Designing a minibinder against the enamine deaminase RidA

This site on RidA, an enamine deaminase from Pseudomonadota, posed a problem of mixed chemistry. Its loops offered proline rings and exposed backbone, while a neighbouring helix set an isoleucine among charged and polar side chains. A binder had to cover the nonpolar patches without stripping water from polar groups that it could not pair with.

Target sequence: MKKQAIESSNPIFATKDGSTIFKKFGYSPAVRAGDFIYVAGQIGLNPDGSMPENDEGQIVNAFDRLKIVIEEAGASLDDIVELVSYHVGLQNHLGRFVEIKNRYIREPFPTWTILEIAGLARPGLVIEIKAVAYAPR

Starting minibinder, 70 residues: SRLPERFRRGIDRTLEQLRRDPEAFSFSMAVSFYERSLALAEKAGPEEAERVRAIFREYLERRAEIERSR

All structures and effects described here were computed, with each outcome decided by a score for the predicted interface and none by an assay.

The starting binder met the target with two helices and the loop between them. On its first helix, F7 and I11 lay against target P11, while R6, G10, T14 and Q17 made hydrogen bonds. Its loop, A24 to S26, sat on the target helix near D64 and K67. On its second helix, M29, S32, F33 and R36 covered the region around target P11, I12 and P47. Each variant was made from the running best, initially this design, and compared with it. All changes refer to the binder.

Variant 1. With R6S, F25I and F33L, the modelled interface deteriorated sharply. R6 had hydrogen-bonded to the backbone of target G18, F25 had rested on target D64, K67 and I68, and F33 on target P11. The variant could not be placed reliably, so its contacts were unknown. Losing two broad aromatic faces may have removed too much packing, but the shorter side chain at position 6 could also have mattered.

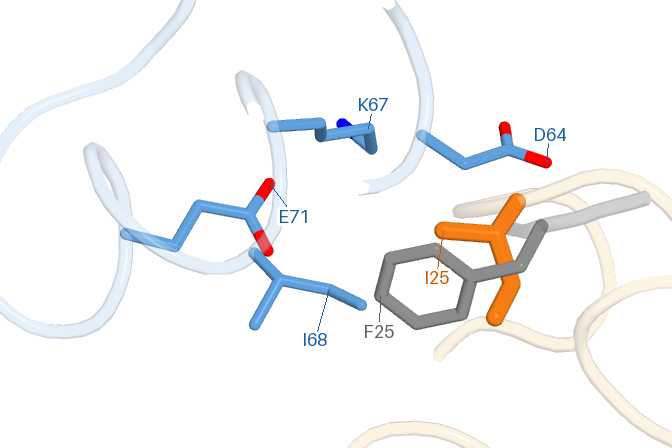
F25I is shown beside target D64, K67, I68 and E71, with the old side chain gray, the new one orange and target residues blue. The close-ups each come from a single predicted structure, whose polar contacts are dashed; a bond that most other predictions lack is treated as absent in the text.

Variant 2. R13H, M29F and S37V gave a better predicted binder, which became the running best. At position 29, on the second helix, phenylalanine kept methionine's contacts with target P47, N61 and D64, gave up I12 and reached R65 and I68. Binder F33 now also lay on target I12 and P47, although F7 and R36 each lost some contact. H13 only grazed the target, and V37 made no lasting contact. The rigid ring, suited to lying against proline, isoleucine and the carbon stems of polar residues, was the likeliest contributor, but it was not tested alone.

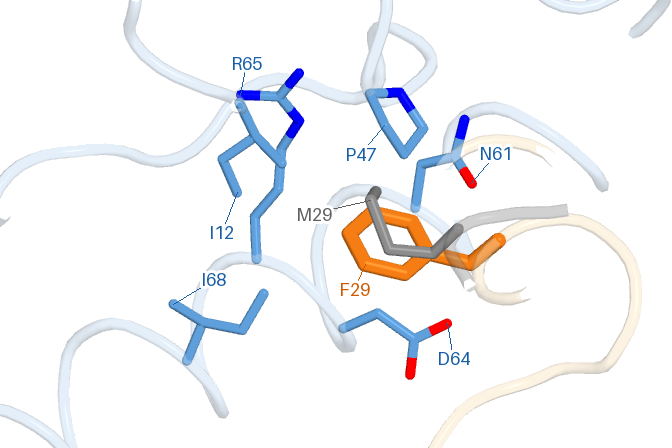
M29F is shown among target I12, P47, N61, D64, R65 and I68.

Variant 3. The pair F7M and I11R was inferior by the score. On the first helix, F7 had covered target N10, P11 and A14, whereas methionine touched S9 and A14 and left the proline. R11 still lay against target P11, but brought a charge to a nonpolar contact. Either change could have cost packing on this loop.

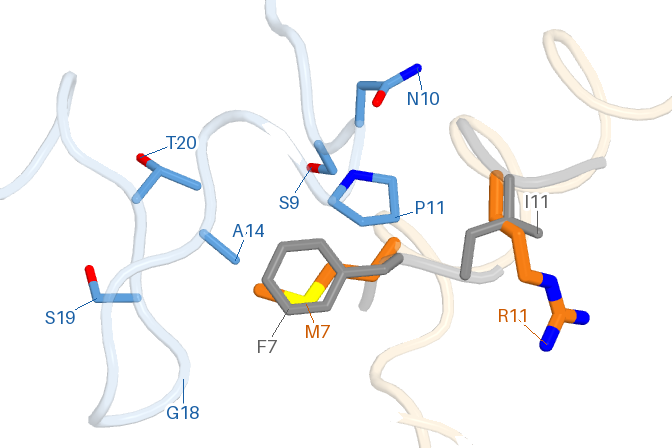
F7M and I11R are shown against the target loop, including S9, N10, P11 and A14.

Variant 4. F29D with F33Y produced a far poorer predicted binder, with no dependable docked structure. The two phenylalanines had together covered target P11, I12, P47 and part of the helix. Aspartate would have replaced a ring with a negative charge close to target D64, a plausible source of repulsion. The effect of tyrosine's added hydroxyl could not be separated from this.

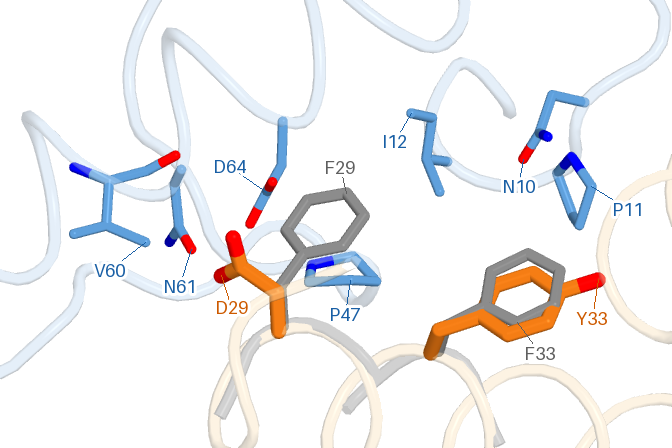
F29D and F33Y, laid onto the earlier design's pose, are shown near target P11, I12, P47 and D64.

Variant 5. After N6R's reverse, R6N, and R36V were introduced, the modelled interface improved, and both were carried forward. Asparagine kept the hydrogen bond to the backbone of target G18 with a shorter side chain. In the running best, R36 had packed only against target D48, whereas valine also reached P11 and P47. Binder F7 regained target G18, and H13 settled against target E71. A compact nonpolar group probably suited the two prolines better than a long charged one, though the credit belonged to the pair of changes.

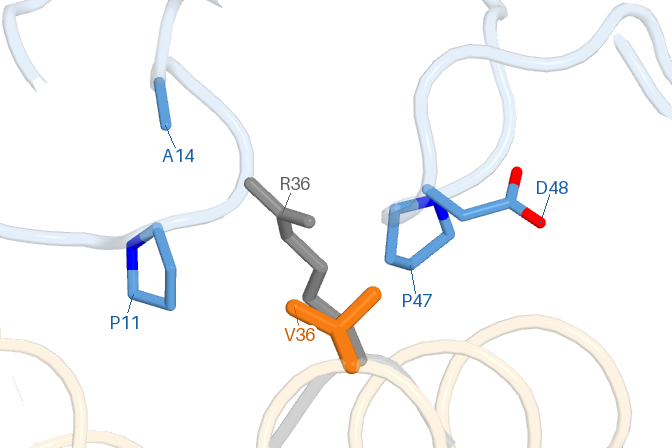
R36V is shown with target P11, A14, P47 and D48.

Variant 6. Combining F7L, G10F and S32R left the design greatly inferior by the score, and its position on the target was uncertain. F7 had covered the target loop, the backbone of G10 had hydrogen-bonded to target S9, and S32 had touched target P47. Glycine lets a helix approach its partner very closely, so a ring there may have blocked the approach, although the other changes also altered contacting residues.

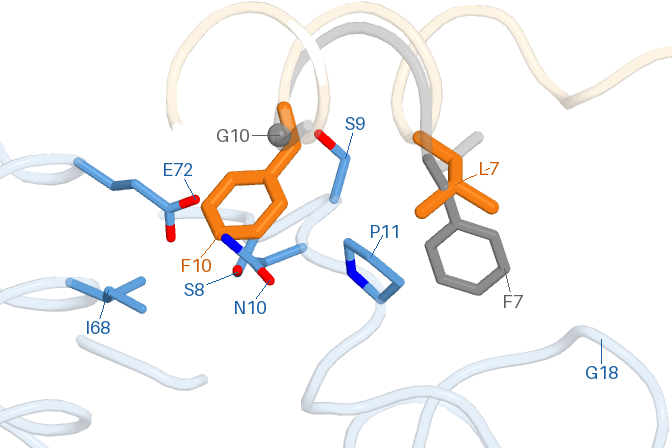
F7L and G10F, laid onto the earlier design's pose, are shown near target S9, N10, P11 and G18.

Variant 7. The modelled interface deteriorated severely with F7M, S26Q and F29D. No trustworthy complex emerged. The changes removed the ring on target P11, the serine hydroxyl bonded to target D64 and the ring spanning target P47 and I68. With separate parts of the interface altered at once, no single cause could be assigned.

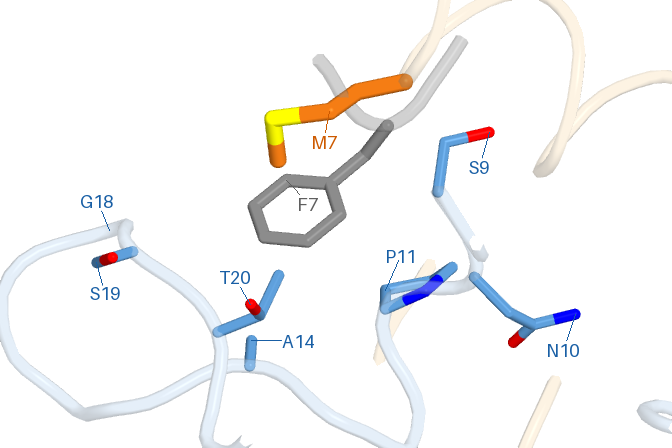
F7M, laid onto the earlier design's pose, is shown near target N10, P11, A14 and G18.

Variant 8. Q17F, S32R and V36T made a poorer predicted binder. F17 traded a hydrogen bond to target E71 for packing against K67 and E71, and R32 reached target N46 as well as P47. Threonine, however, only brushed target P11, P47 and D48, where valine had packed. The two are similar in shape, so putting a hydroxyl in place of a methyl may have loosened this patch. The added contacts elsewhere did not ensure a better design.

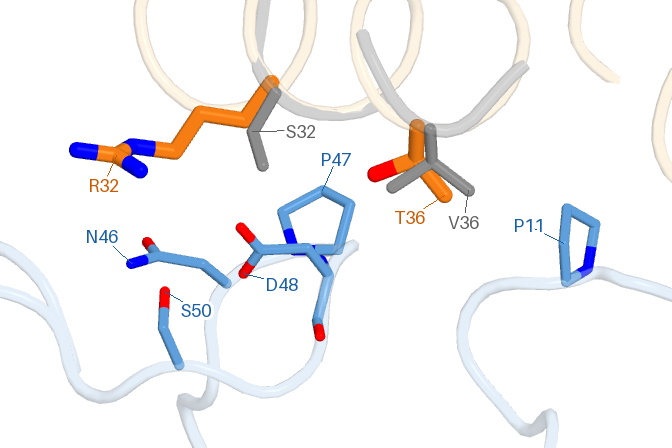
S32R and V36T are shown with target P11, N46, P47 and D48.

Variant 9. The design carrying N6T, G10L and S32D was much inferior by the score and could not be docked with confidence. N6 and G10 had hydrogen-bonded to target G18 and S9, and S32 had touched target P47. Leucine may have crowded the space left by glycine, while aspartate would have brought a negative charge near target D48. Both explanations remained inferences.

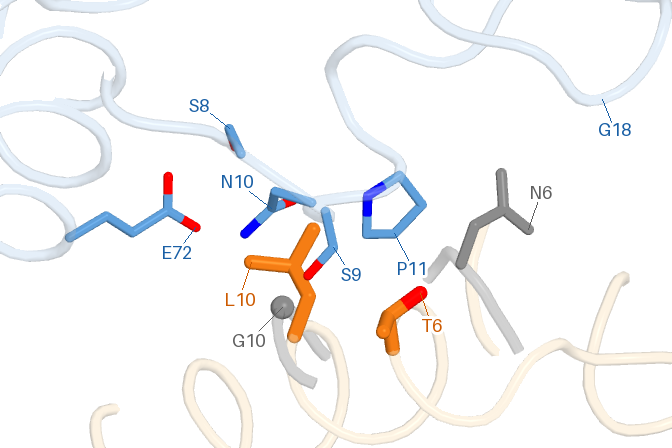
G10L and N6T, laid onto the earlier design's pose, are shown near target S9, N10, P11 and G18.

Variant 10. Under F7L, F29L and F33L, the modelled interface deteriorated drastically. The rings had covered target P11, P47 and their neighbours, and without them no reliable arrangement was found. Since leucine is also hydrophobic, nonpolar character alone was apparently insufficient. The size or flatness of at least one ring probably mattered.

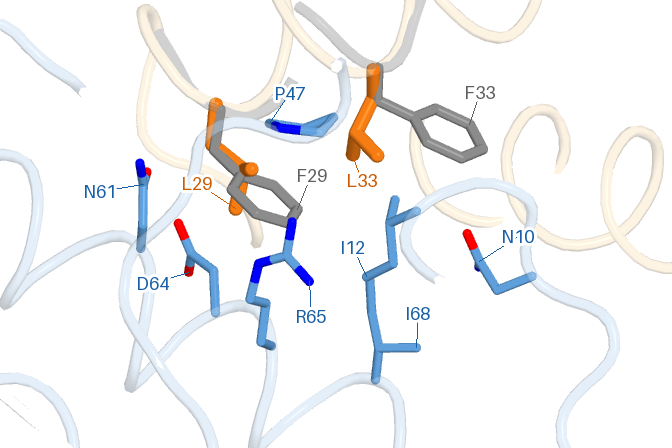
F29L and F33L, laid onto the earlier design's pose, are shown near target I12, P47, D64 and I68.

Variant 11. A much poorer predicted binder resulted from N6F, F7M and A24L. F6 lost the hydrogen bond to target G18, and its backbone bonded to target S9 instead. M7 touched only target P11, where phenylalanine had also covered N10, A14 and G18, and binder H13 left target E71. In the binder loop, L24 kept its backbone bond to target K67 and added packing there. The losses along the first helix seemed to outweigh that gain.

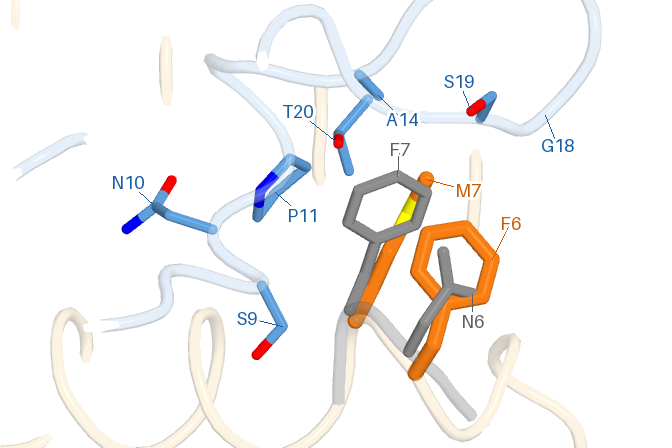
F7M and N6F are shown with target S9, N10, P11, A14 and G18.

Variant 12. F7M, F29N and L40E were together far inferior by the score, leaving the binder's placement unresolved. Besides losing two rings, the design exchanged a leucine resting on target P11 for a charged glutamate. Asparagine at position 29 was neutral, so charge at that position could not explain this result, and a broad loss of nonpolar surface seemed more likely.

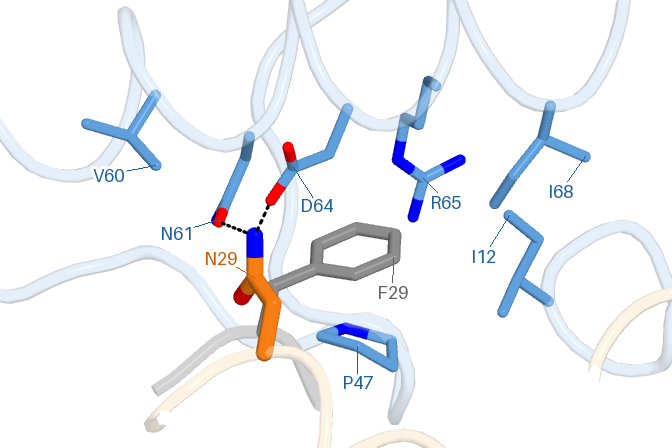
F29N is shown near target P47, N61, D64, R65 and I68.

Variant 13. With N6F and F29I, the modelled interface deteriorated greatly, and no convincing complex formed. Phenylalanine could not supply N6's side-chain hydrogen bond to target G18. Isoleucine was nonpolar, but its short, branched shape may not have spanned target P47 to I68 as F29 had. N6F had already appeared in a much poorer variant, so position 29 could not take all the blame.

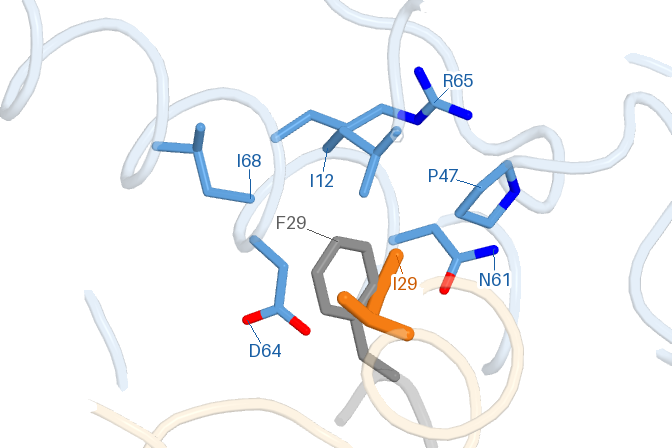
F29I is shown near target I12, P47, D64, R65 and I68.

Variant 14. F7W, R9L and S26A left the score essentially unchanged, and the running best was retained. Tryptophan kept target N10, P11 and A14, and exchanged G18 for S9 and T20. Binder position 9 hardly touched the target with either residue. A26 lost serine's side-chain hydrogen bond to target D64 but kept the backbone one. Binder N6 and G10 lost their bonds to target G18 and S9, and F33 left target P11. The larger ring may have offset these losses, and the serine hydroxyl was evidently dispensable in this combination.

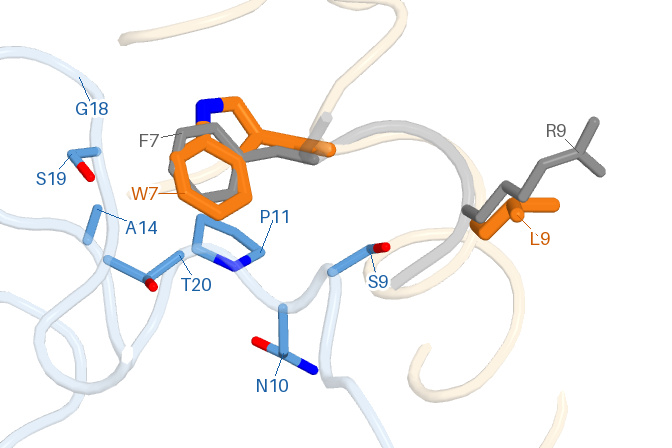
F7W and R9L are shown beside target S9, N10, P11, A14 and T20.

Variant 15. G10L, H13R and F29H yielded a far poorer predicted binder, with no reliable placement. The changes affected the glycine bonded to target S9, the histidine lying on target E71 and E72, and the ring at position 29. Arginine had been tolerated at position 13 in the starting design, which made crowding by leucine or histidine's smaller, more polar ring the likelier causes.

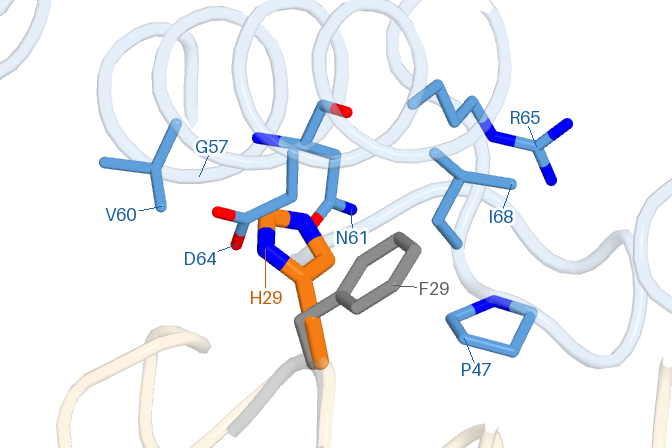
F29H, laid onto the earlier design's pose, is shown near target P47, N61, D64 and I68.

Variant 16. The modelled interface deteriorated heavily with G10Q and S26N, and the binder again lacked a credible position. Both original residues had hydrogen-bonded through their backbones, to target S9 and D64 respectively, and S26 had used its hydroxyl too. Since alanine had been tolerated at position 26, added bulk at one or both sites was a more plausible cause than the missing hydroxyl.

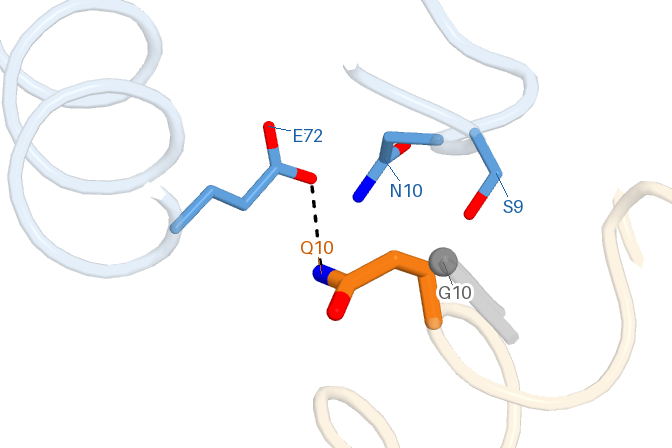
G10Q is shown beside target S9, N10 and E72.

Variant 17. Q17L was superior by the score and became the running best. On the first helix, glutamine had hydrogen-bonded to target E71, and leucine packed against the same residue. As the only change, it could be credited directly. An exposed hydrogen bond competes with water and may be worth little, whereas leucine can cover glutamate's methylene groups and also favors a helix. Either property could have helped.

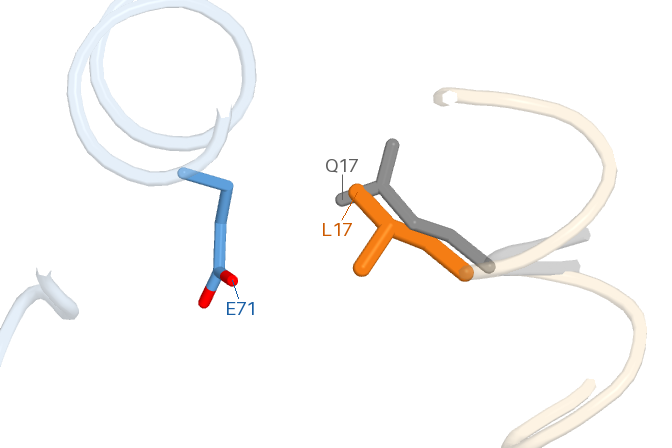
Q17L is shown with target E71.

Variant 18. S26P and A30T gave a considerably poorer predicted binder. Proline still touched target D64, but had neither the backbone NH nor the hydroxyl with which serine had bonded to it. Binder F29 also lost target R65, and G10 lost a backbone bond to target N10. Position 30 made no persistent contact with either residue. Set beside the alanine variant, this suggested that the backbone NH at position 26 mattered, though threonine could have disturbed the second helix.

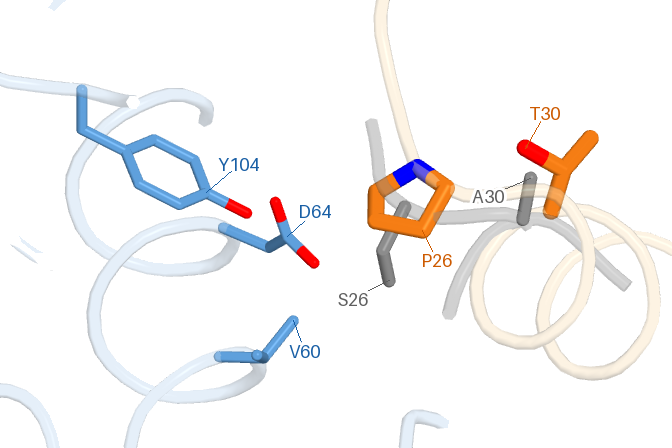
S26P and A30T are shown with target V60, D64 and Y104.

Variant 19. With F7W, R9Y and I11T, the modelled interface deteriorated. This time tryptophan merely skimmed target S9, losing the loop contacts of F7, and Y9 stayed as marginal as arginine had been. T11 scarcely met target P11, and binder F33 left that proline as well. N6 exchanged its bond to target G18 for a backbone bond to S9. Because tryptophan had packed well in variant 14, its fit may have depended on the nonpolar support of I11.

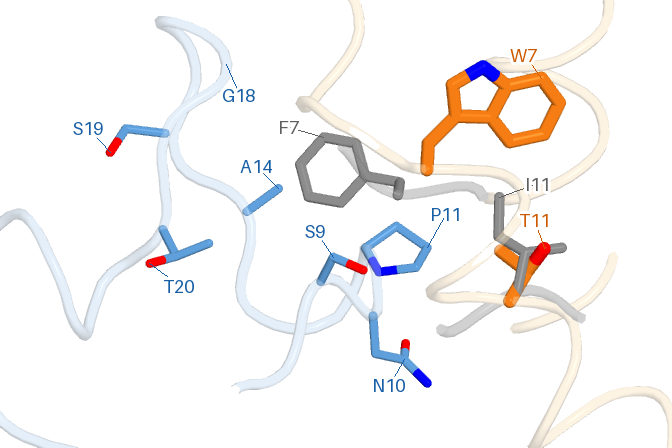
F7W and I11T are shown with target S9, N10, P11, A14 and G18.

The best design overall was variant 17, carrying R6N, R13H, Q17L, M29F, R36V and S37V. It was a far better predicted binder than the start, and its interface was modelled with confidence.

Final sequence: SRLPENFRRGIDHTLELLRRDPEAFSFSFAVSFYEVVLALAEKAGPEEAERVRAIFREYLERRAEIERSR

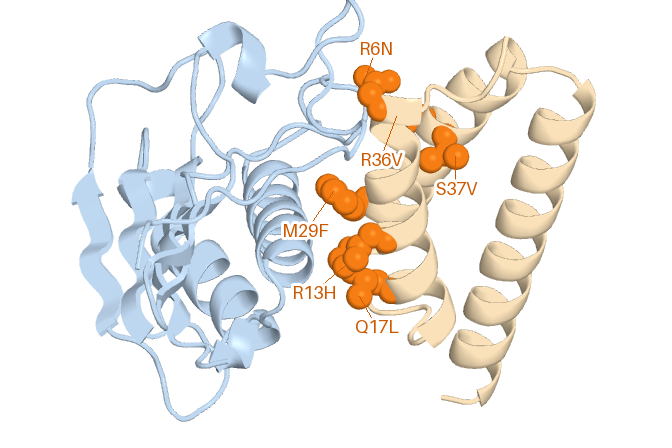
The final complex is shown with the target pale blue, the binder pale orange and the side chains that differ from the start as orange spheres.

The predictions favored nonpolar cover for target P11, I12 and P47, supplied by binder F7, I11, F33, V36 and L40, with F29 bridging from P47 to the target helix and F25 lying along that helix. Phenylalanine was the best-supported residue at positions 7 and 29, although tryptophan at 7 was tolerated in one setting and methionine at 29 had supported the starting interface. Against target E71, leucine at binder position 17 was preferred to glutamine, with H13 packing nearby.

Around this core, the predictions favored glycine at binder position 10, a small residue with a free backbone NH at 26 facing target D64, and a side chain at 6 able to hydrogen-bond to the backbone of target G18. They argued against bulk at position 10, proline or larger side chains at 26, smaller or polar replacements for the phenylalanines, and polar residues at 11 and 36. Apart from Q17L, these preferences were inferred from changes made in combination.